The binder covers a largely helical surface of superoxide dismutase from a Saprospiraceae bacterium, where isoleucine, leucine and histidine side chains form a patch bordered by charged residues. It is an 83-residue minibinder and meets this surface mainly with helices 2 and 3. Nothing here has been assayed: all structures and effects on binding are a model's predictions.

Target sequence: MKSQLMFFLFTLLMVTNACEPKNTAKSSGSDTLQLNNGEKWEVNEEMMPYLKGMQGALLSYDVAEGDYTMLAETLHGYNKKLIKSCTMDGKSHDQLHVWLHPYLELTDALSKAKTADDAAQIVLKIKSSFETFNQHFQ

Starting binder sequence: SEEEIERKIEEVIEEMKRKYPGIYKDLRDFIYFLVLNDVTEEQEEYLDWTVDLWLKNFYDPGDPDAEEFKRLWEELKRLARLL

In silico complex, binder last:
């Protein structure tokens, strides 16, 4: 909980310090997902099976009766494969990182969930994270 | 001296980049935040947690490359504290 709050504050500070601390507009541009001139960022083909596997696991997960510990382990396995398969570079890699870091925090939180209710809330956030992914990446 | 500490910091960062380019690329912004700022204890703890998060999602448990990168990170923290 404190780590999640510190993460949000820390990420915001790092972005403002690195990019636009002197800008008169209160911009969070570099720490916010953007499109590539109105189009989605392309992931490399090697990443696609793992992205599909992650979303498939989420789709088939039963929030009421599912095994959230097993879901966390499944997602963690896909996370390693996704990261190792990534050959994205430059701005597209930076944008992937803006999405990926909070997603990794969510799967870590899921692995530490103590109750089914906590796990269900985290799973909803992970599903929302993939909705955002699909809006910005292809 | 500060110049000597800064030179050692640069050597550690270059070793991370050369030996572990994948994880370095993912952690670059956090590495430079540590060394370019006077981070608080709380901020350093957050960076530590972040490095551990990425290492466990990049490497299998017990991977010697993860252990070596973590040692380089610990040295970097030690040097940054001396600035």

At the start, binder Trp54 lies in the middle of the patch, with Leu53, Asn57 and Phe58 nearby on helix 3. At the edges, binder Lys56 and Asp60 form salt bridges with target Asp108 and Lys80, respectively. Each step mutates the baseline, meaning the best binder so far, and is compared with it.

Step 1 is Phe30Ala, on helix 2, where the phenylalanine rests against target Met14 and His101. For Phe30Ala, predicted binding to the target is about steady, and the baseline stays. The alanine has no lasting contact and the binder shifts, so the ring seems dispensable in this design.

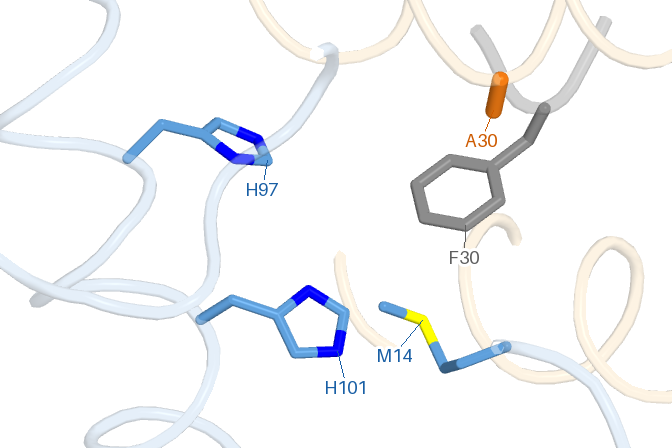
Phe30Ala, with the old side chain in gray, the new one in orange, and target Met14, His97 and His101 in blue. Only one of the repeated predictions is pictured each time, with dashes for its possible hydrogen bonds; the description keeps to bonds found in a majority of the models.

Step 2, Trp54Glu, replaces the helix 3 side chain that lies against target Ile83, His97, Leu100, His101 and Leu104. Once this variant is considered, binding is expected to decrease sharply relative to the baseline, and it is dropped. The binder can no longer be placed with confidence. A likely reason is that glutamate offers little nonpolar surface and brings a charge that is costly to bury.

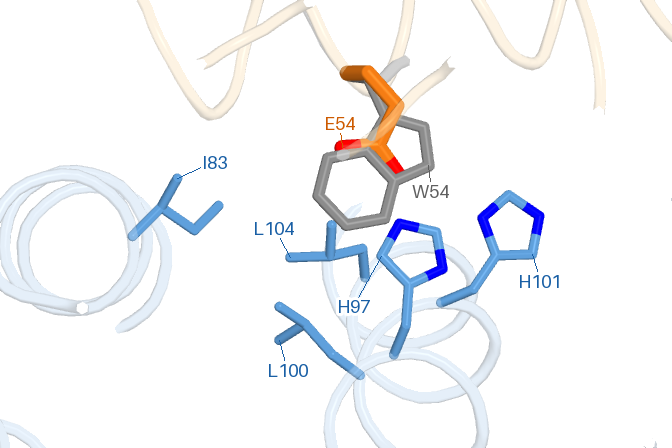
Trp54Glu, laid onto the earlier design's pose, with target Ile83, His97, Leu100, His101 and Leu104.

Step 3 is Trp49Tyr, at a helix 3 position that leans on target Glu105. Computed for Trp49Tyr: much tighter binding, making this the new baseline. The tyrosine keeps that contact and adds a hydrogen bond to target Asp108. As the pose shifts, binder Tyr46 gains hydrogen bonds to target His101 and Glu105, and binder Tyr32 meets target Leu9. A hydroxyl donor plausibly suits this acidic edge, though part of the benefit may come from the repositioning.

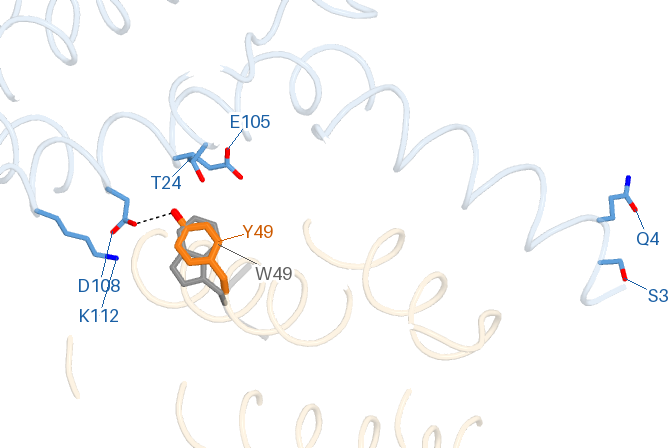
Trp49Tyr, with target residues including Glu105, Asp108 and Lys112.

Step 4 combines Thr50Asn + Asn57Leu + Phe58Leu + Leu83His. On binder helix 3, Thr50 touches target His101, Asn57 hydrogen-bonds to target Asn79 and touches Leu104, and Phe58 meets target Ile83. The binder's terminal Leu83 grazes target Lys2. With these mutations, the modelled binder appears to bind far less tightly, and none is kept. Binder Leu57 contacts target Ile83 and Leu104 but cannot make the side-chain hydrogen bond, while the other new residues make faint contact at most. Binder Tyr46 also loses its bond to target His101. Lost polar pairings may contribute, but no single mutation can be blamed.

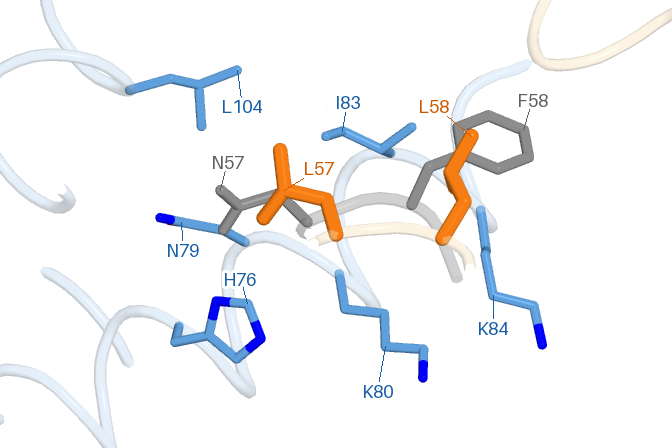
Asn57Leu + Phe58Leu, with target residues including Asn79, Ile83, Lys84 and Leu104.

Step 5 is Glu2Asp + Tyr32Phe + Lys56Arg + Leu83Met. Binder Glu2 and Leu83, at the chain's ends, brush target Lys2, and binder Tyr32 on helix 2 touches target Leu9. Binder Lys56 has a backbone hydrogen bond to target His76 and pairs with Asp108, close to the like charge of target Lys112. For this set, predicted binding is essentially steady, so the baseline stands. Arginine reproduces the lysine's interactions, and binder Phe32 spreads over target Leu9, Leu12 and Leu13 to no evident net benefit. Binder Tyr46 loses a contact with target Pro21.

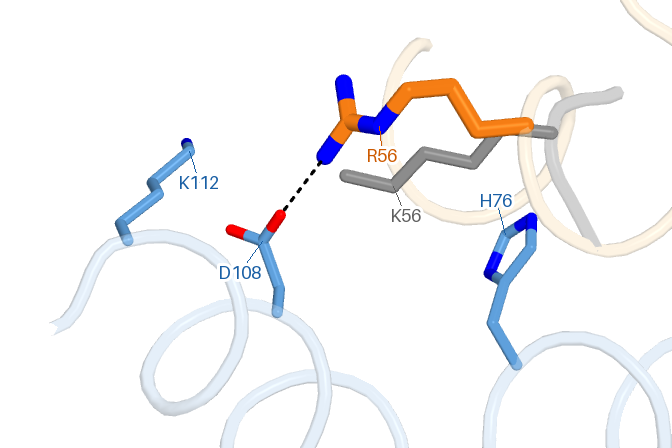
Lys56Arg, with target His76, Asp108 and Lys112.

Step 6, Asp29Pro, alters a helix 2 residue with no stable target contact. Once Asp29Pro is considered, binding is expected to decrease relative to the baseline, and the variant is set aside. Proline makes no stable contact either. Binder Tyr46 leaves target Pro21, as it did without apparent cost in step 5, so the contacts do not explain the decline.

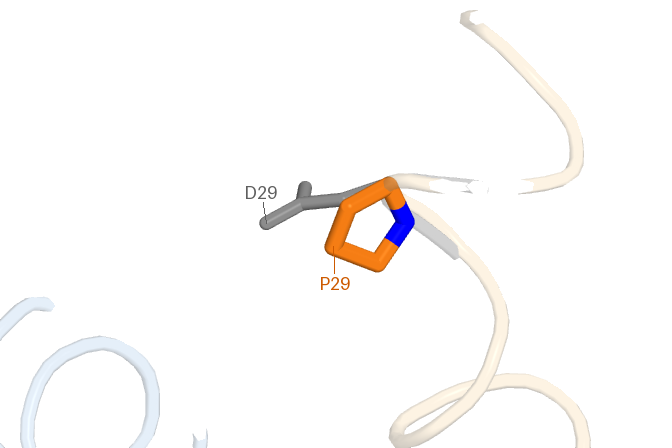
Asp29Pro, with the old binder laid onto the new pose and no target residue near enough to draw.

Step 7 is Trp54Met. In this baseline the tryptophan contacts target Ile83, His97, Leu100 and Leu104 and hydrogen-bonds to His101. Computed for Trp54Met: much weaker binding, so tryptophan stays. Methionine reaches only target Ile83, and in the shifted pose binder Tyr46 loses its bond to target His101. Hydrophobicity alone seems insufficient here, probably because a flexible chain cannot match the broad indole ring and its hydrogen-bond donor.

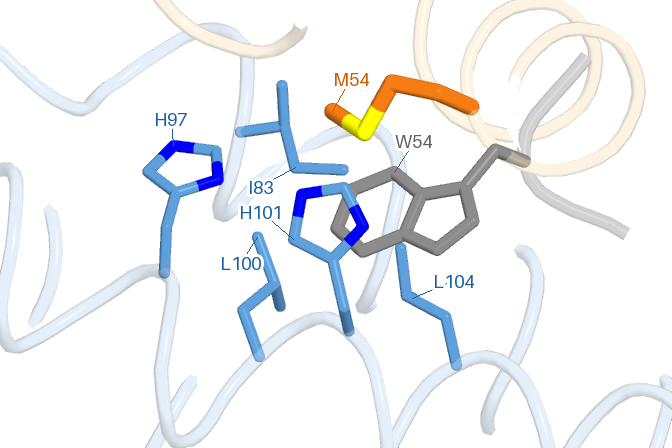
Trp54Met, with target Ile83, His97, Leu100, His101 and Leu104.

Step 8 combines Asp29Pro + Tyr32Glu + Thr50Ser + Phe58Tyr. The aspartate has no regular partner, while the other three touch target Leu9, His101 and Ile83, respectively. With this set, the binder is predicted to bind more tightly, and all four mutations enter the baseline. Binder Tyr58 keeps the contact with target Ile83, binder Ser50 only skims target His101, and the proline and glutamate hold no contact. The pose shifts, but these contacts offer no clear explanation. A proline that is unfavorable alone can evidently belong to a favorable combination.

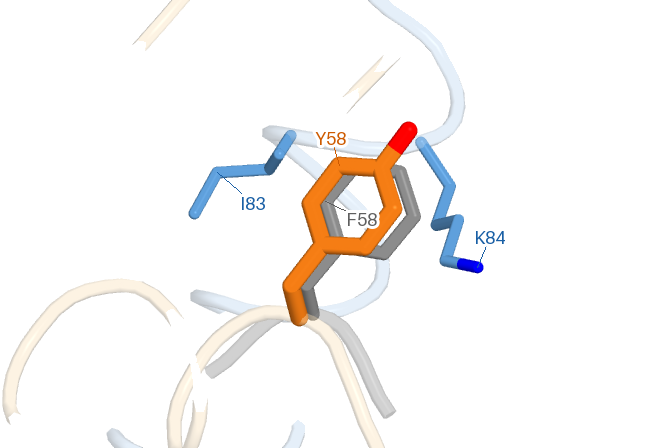
Phe58Tyr, with target Ile83 and Lys84.

Step 9 is Lys25Arg, on helix 2. The lysine hydrogen-bonds to the backbone of target Met88, forms a salt bridge with target Asp89 and lies against His93. For Lys25Arg, computed binding is roughly steady, and lysine is retained. Arginine keeps the backbone bond and the packing, but exchanges the salt bridge for a hydrogen bond to target His93, apparently an even trade.

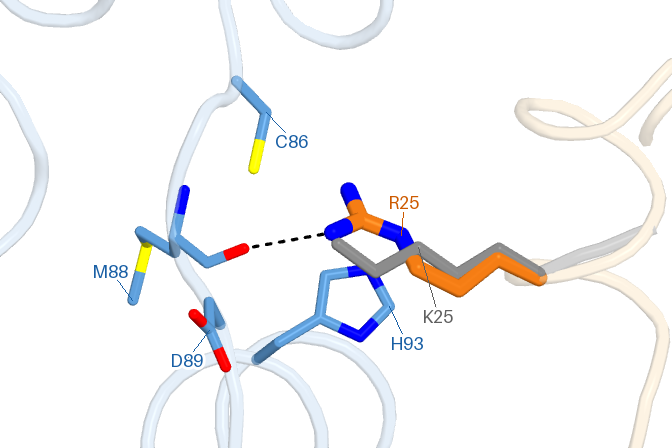
Lys25Arg, with target Cys86, Met88, Asp89 and His93.

Step 10 is Asp26Ser + Pro29Phe + Trp54Val + Asn57Asp. Binder Asp26 hydrogen-bonds to target His93 and His97, the proline has no partner, the tryptophan covers the central patch, and the asparagine meets target Asn79 and Leu104. Once this variant is considered, binding is expected to fall far below the baseline, which stays. The binder adopts a different pose, with its Phe29 on target Ala57, Ser60 and Tyr61 and its Asp57 paired with target Lys81. The serine and valine hold no contact. Losing the indole is a plausible cause, though it is not isolated here.

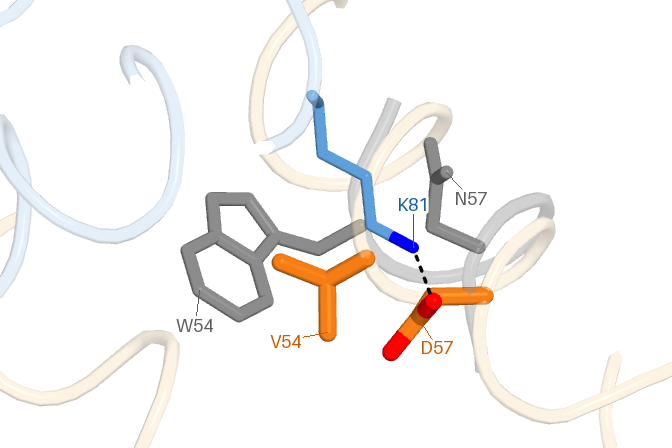
Trp54Val + Asn57Asp, with target Lys81 and the old binder laid onto the new pose.

Step 11 is Asp26Trp. This helix 2 aspartate hydrogen-bonds to target His93 and, through its backbone, to His97. Computed for Asp26Trp: tighter binding, and the mutation is carried forward. Tryptophan keeps the backbone bond and nestles against target Ile83, Cys86, His93, Leu96, His97 and Leu100. With the accompanying shift, binder Tyr59 gains a backbone hydrogen bond to target Lys80. Covering this largely nonpolar surface probably outweighs the lost side-chain bond.

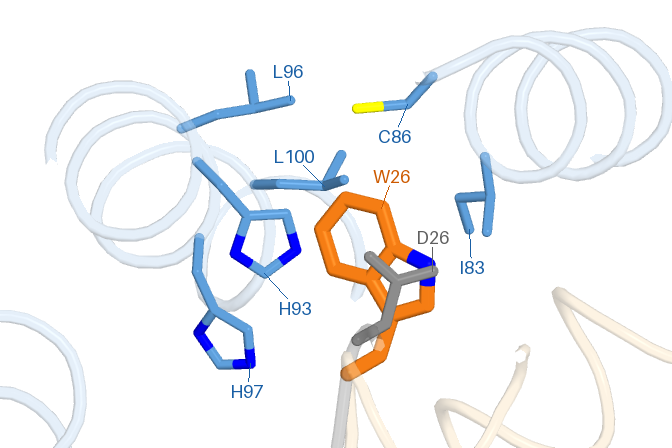
Asp26Trp, with target Ile83, Cys86, His93, Leu96, His97 and Leu100.

Step 12 combines Pro29His + Glu32Trp + Lys56Asp + Tyr58Asp. The proline grazes target Met14 and His97, and the glutamate has no partner. The lysine engages target His76 and Asp108, and the tyrosine rests on target Ile83 and Lys84. With these mutations, the modelled binder appears to bind much less tightly, and the set is discarded. In a different pose, binder His29 and Trp32 gather around target Met70, binder Asp58 pairs with target Lys81, and binder Asp56 is unengaged. Reversing the charge opposite target Asp108 may help disfavor the earlier pose.

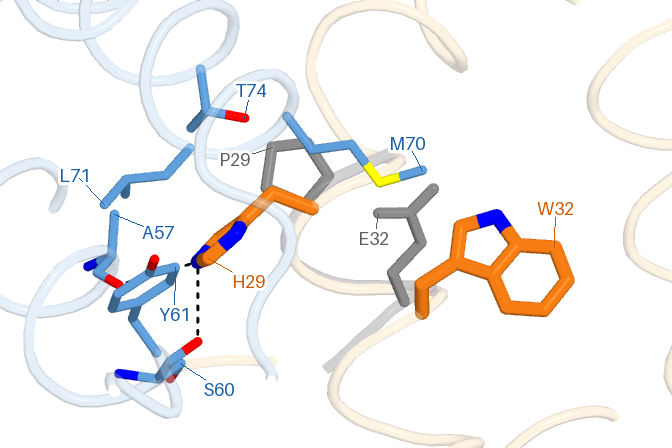
Pro29His + Glu32Trp, with the old binder laid onto the new pose and target residues including Ala57, Ser60, Tyr61 and Met70.

Step 13, Asp60Ser, changes the binder loop residue that forms a salt bridge with target Lys80. For Asp60Ser, predicted binding is about steady, and the baseline is unchanged. Serine only brushes the lysine. The bridge therefore seems to add little, as is common for charge pairs that compete with water.

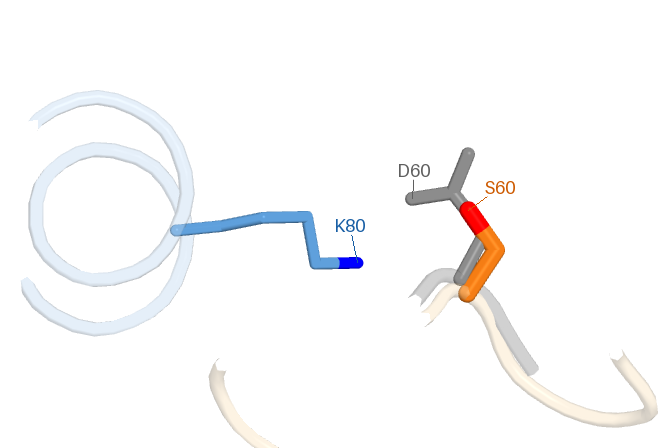
Asp60Ser, with target Lys80.

Step 14 is Pro29Ala + Phe33Trp + Ser50Trp + Pro61Ser. Binder Phe33 on helix 2 lies against target Phe10. The others make only glancing contacts: Pro29 with target Met14 and His97, Ser50 with target His101, and loop residue Pro61 with target Lys80. Once this variant is considered, binding is expected to decrease greatly, and it is not kept. Binder Trp50 now contacts target His101 and hydrogen-bonds to Glu105, while binder Tyr46 loses its bonds to both. The other new residues hold no contact. The bulky Trp50 may displace the tyrosine, although its effect cannot be separated from the rest.

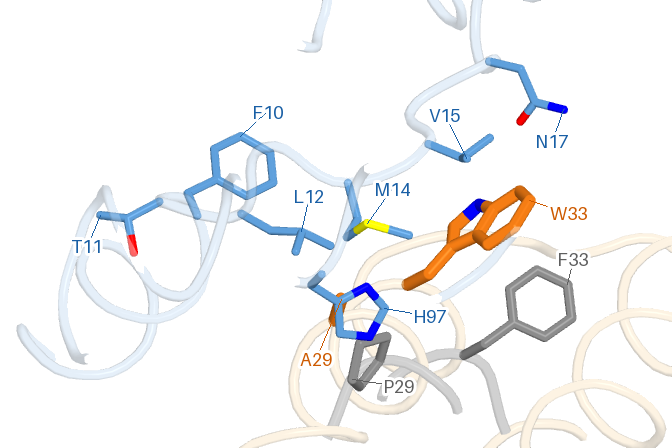
Phe33Trp + Pro29Ala, with target residues including Phe10, Met14 and His97.

Step 15 is Asn37Glu, at a binder loop position without a lasting target contact. Computed for Asn37Glu: practically unaltered binding, leaving the baseline in place. Glutamate just reaches target Lys2 and Met6, and binder Asn57 loses a hydrogen bond to target His76. Position 37 is probably too peripheral for this change to matter.

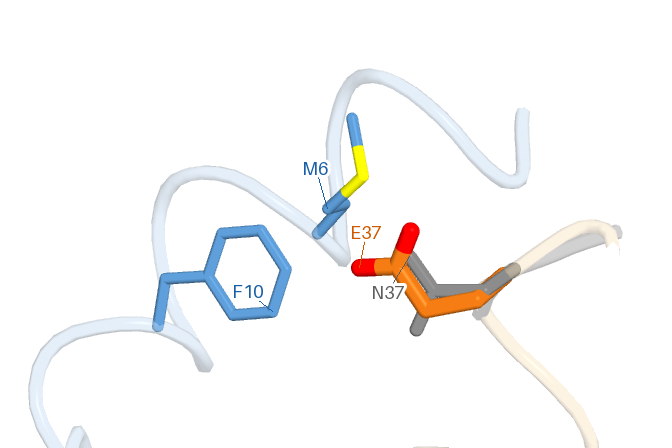
Asn37Glu, with target Met6 and Phe10 and the old binder laid onto the new pose.

Step 16 combines Phe30Gln + Tyr46Met + Trp54Phe + Tyr58Trp. Binder Phe30 touches target His97 and His101, and binder Tyr46 bonds to target His101 and Glu105. Binder Trp54 spans the central patch, and binder Tyr58 meets target Ile83 and Lys84. With this set, the binder is predicted to bind far less tightly, so the baseline holds. Binder Phe54 retains target His97, His101 and Leu104 but misses Ile83, Leu100 and the hydrogen bond. The methionine disengages and the glutamine makes only faint contact. These losses likely outweigh a new backbone bond from binder Trp58 to target Lys84.

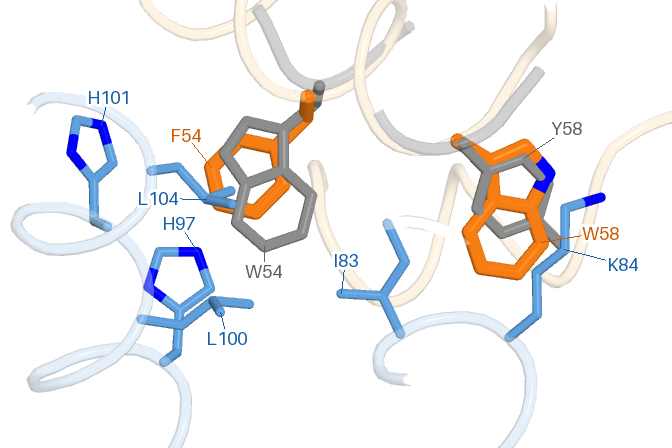
Trp54Phe + Tyr58Trp, with target Ile83, Lys84, His97, Leu100, His101 and Leu104.

Step 17 is Trp26Asn + Tyr49Phe + Trp54Tyr + Ala80Val. The two tryptophans share target Ile83, His97 and Leu100 among their partners, the tyrosine touches target Glu105 and bonds to Asp108, and the alanine on helix 4 has no stable contact. For this set, predicted binding is much lower, and it is dropped. Binder Asn26 reaches only target His97, and binder Phe49 lacks the hydroxyl for target Asp108. Binder Tyr54 bonds to target His97 but misses Ile83, and the valine is unengaged. Reduced coverage of the nonpolar patch is a likely contributor.

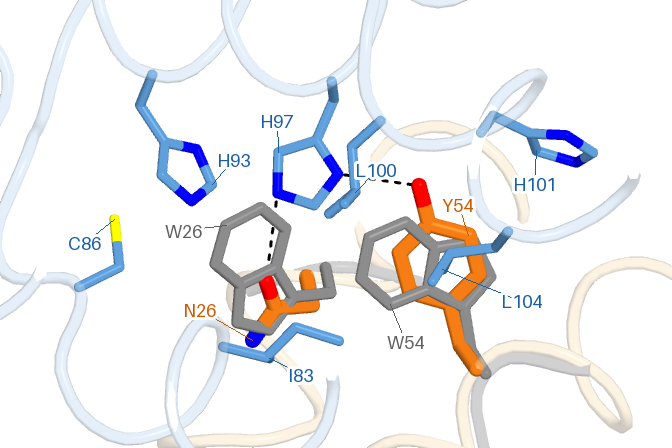
Trp54Tyr + Trp26Asn, with target residues including Ile83, His97, Leu100 and His101.

The best design overall is the baseline from step 11, carrying Asp26Trp + Asp29Pro + Tyr32Glu + Trp49Tyr + Thr50Ser + Phe58Tyr. Its interface is modelled with confidence, and its predicted binding is far stronger than that of the starting design.

Final binder sequence: SEEEIERKIEEVIEEMKRKYPGIYKWLRPFIEFLVLNDVTEEQEEYLDYSVDLWLKNYYDPGDPDAEEFKRLWEELKRLARLL

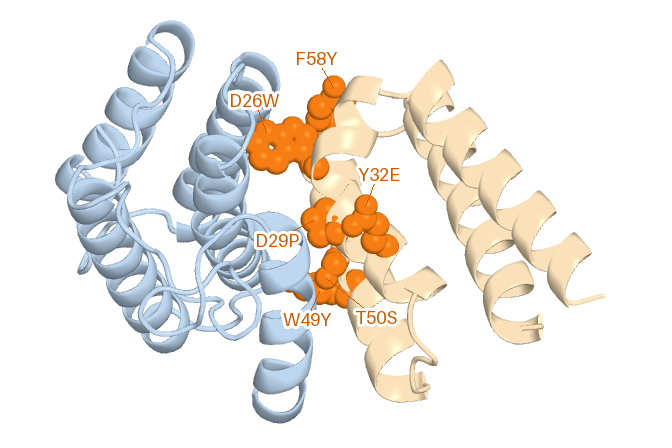
The whole final complex, with the target in pale blue, the binder in pale orange and side chains that differ from the start as orange spheres.

The predictions favor tryptophans at binder positions 26 and 54, covering the target surface around Ile83, His97 and Leu100. At the acidic edge they favor aromatic hydrogen-bond donors, with binder Tyr49 facing target Asp108 and binder Tyr46, never varied alone, facing target His101 and Glu105. Around this core the binder keeps nonpolar Leu53, polar Asn57, aromatic rings at 33 and 58, and positive side chains at 25 and 56, where lysine and arginine appear comparable. Binder positions 30, 37 and 60 tolerate the single mutations tried. The clearest thing to avoid is replacing binder Trp54. Less certainly, since the evidence comes from combined mutations, the predictions also disfavor bulk at binder position 50, negative charge at 56 and 58, and gaining outlying contacts at the expense of the central patch.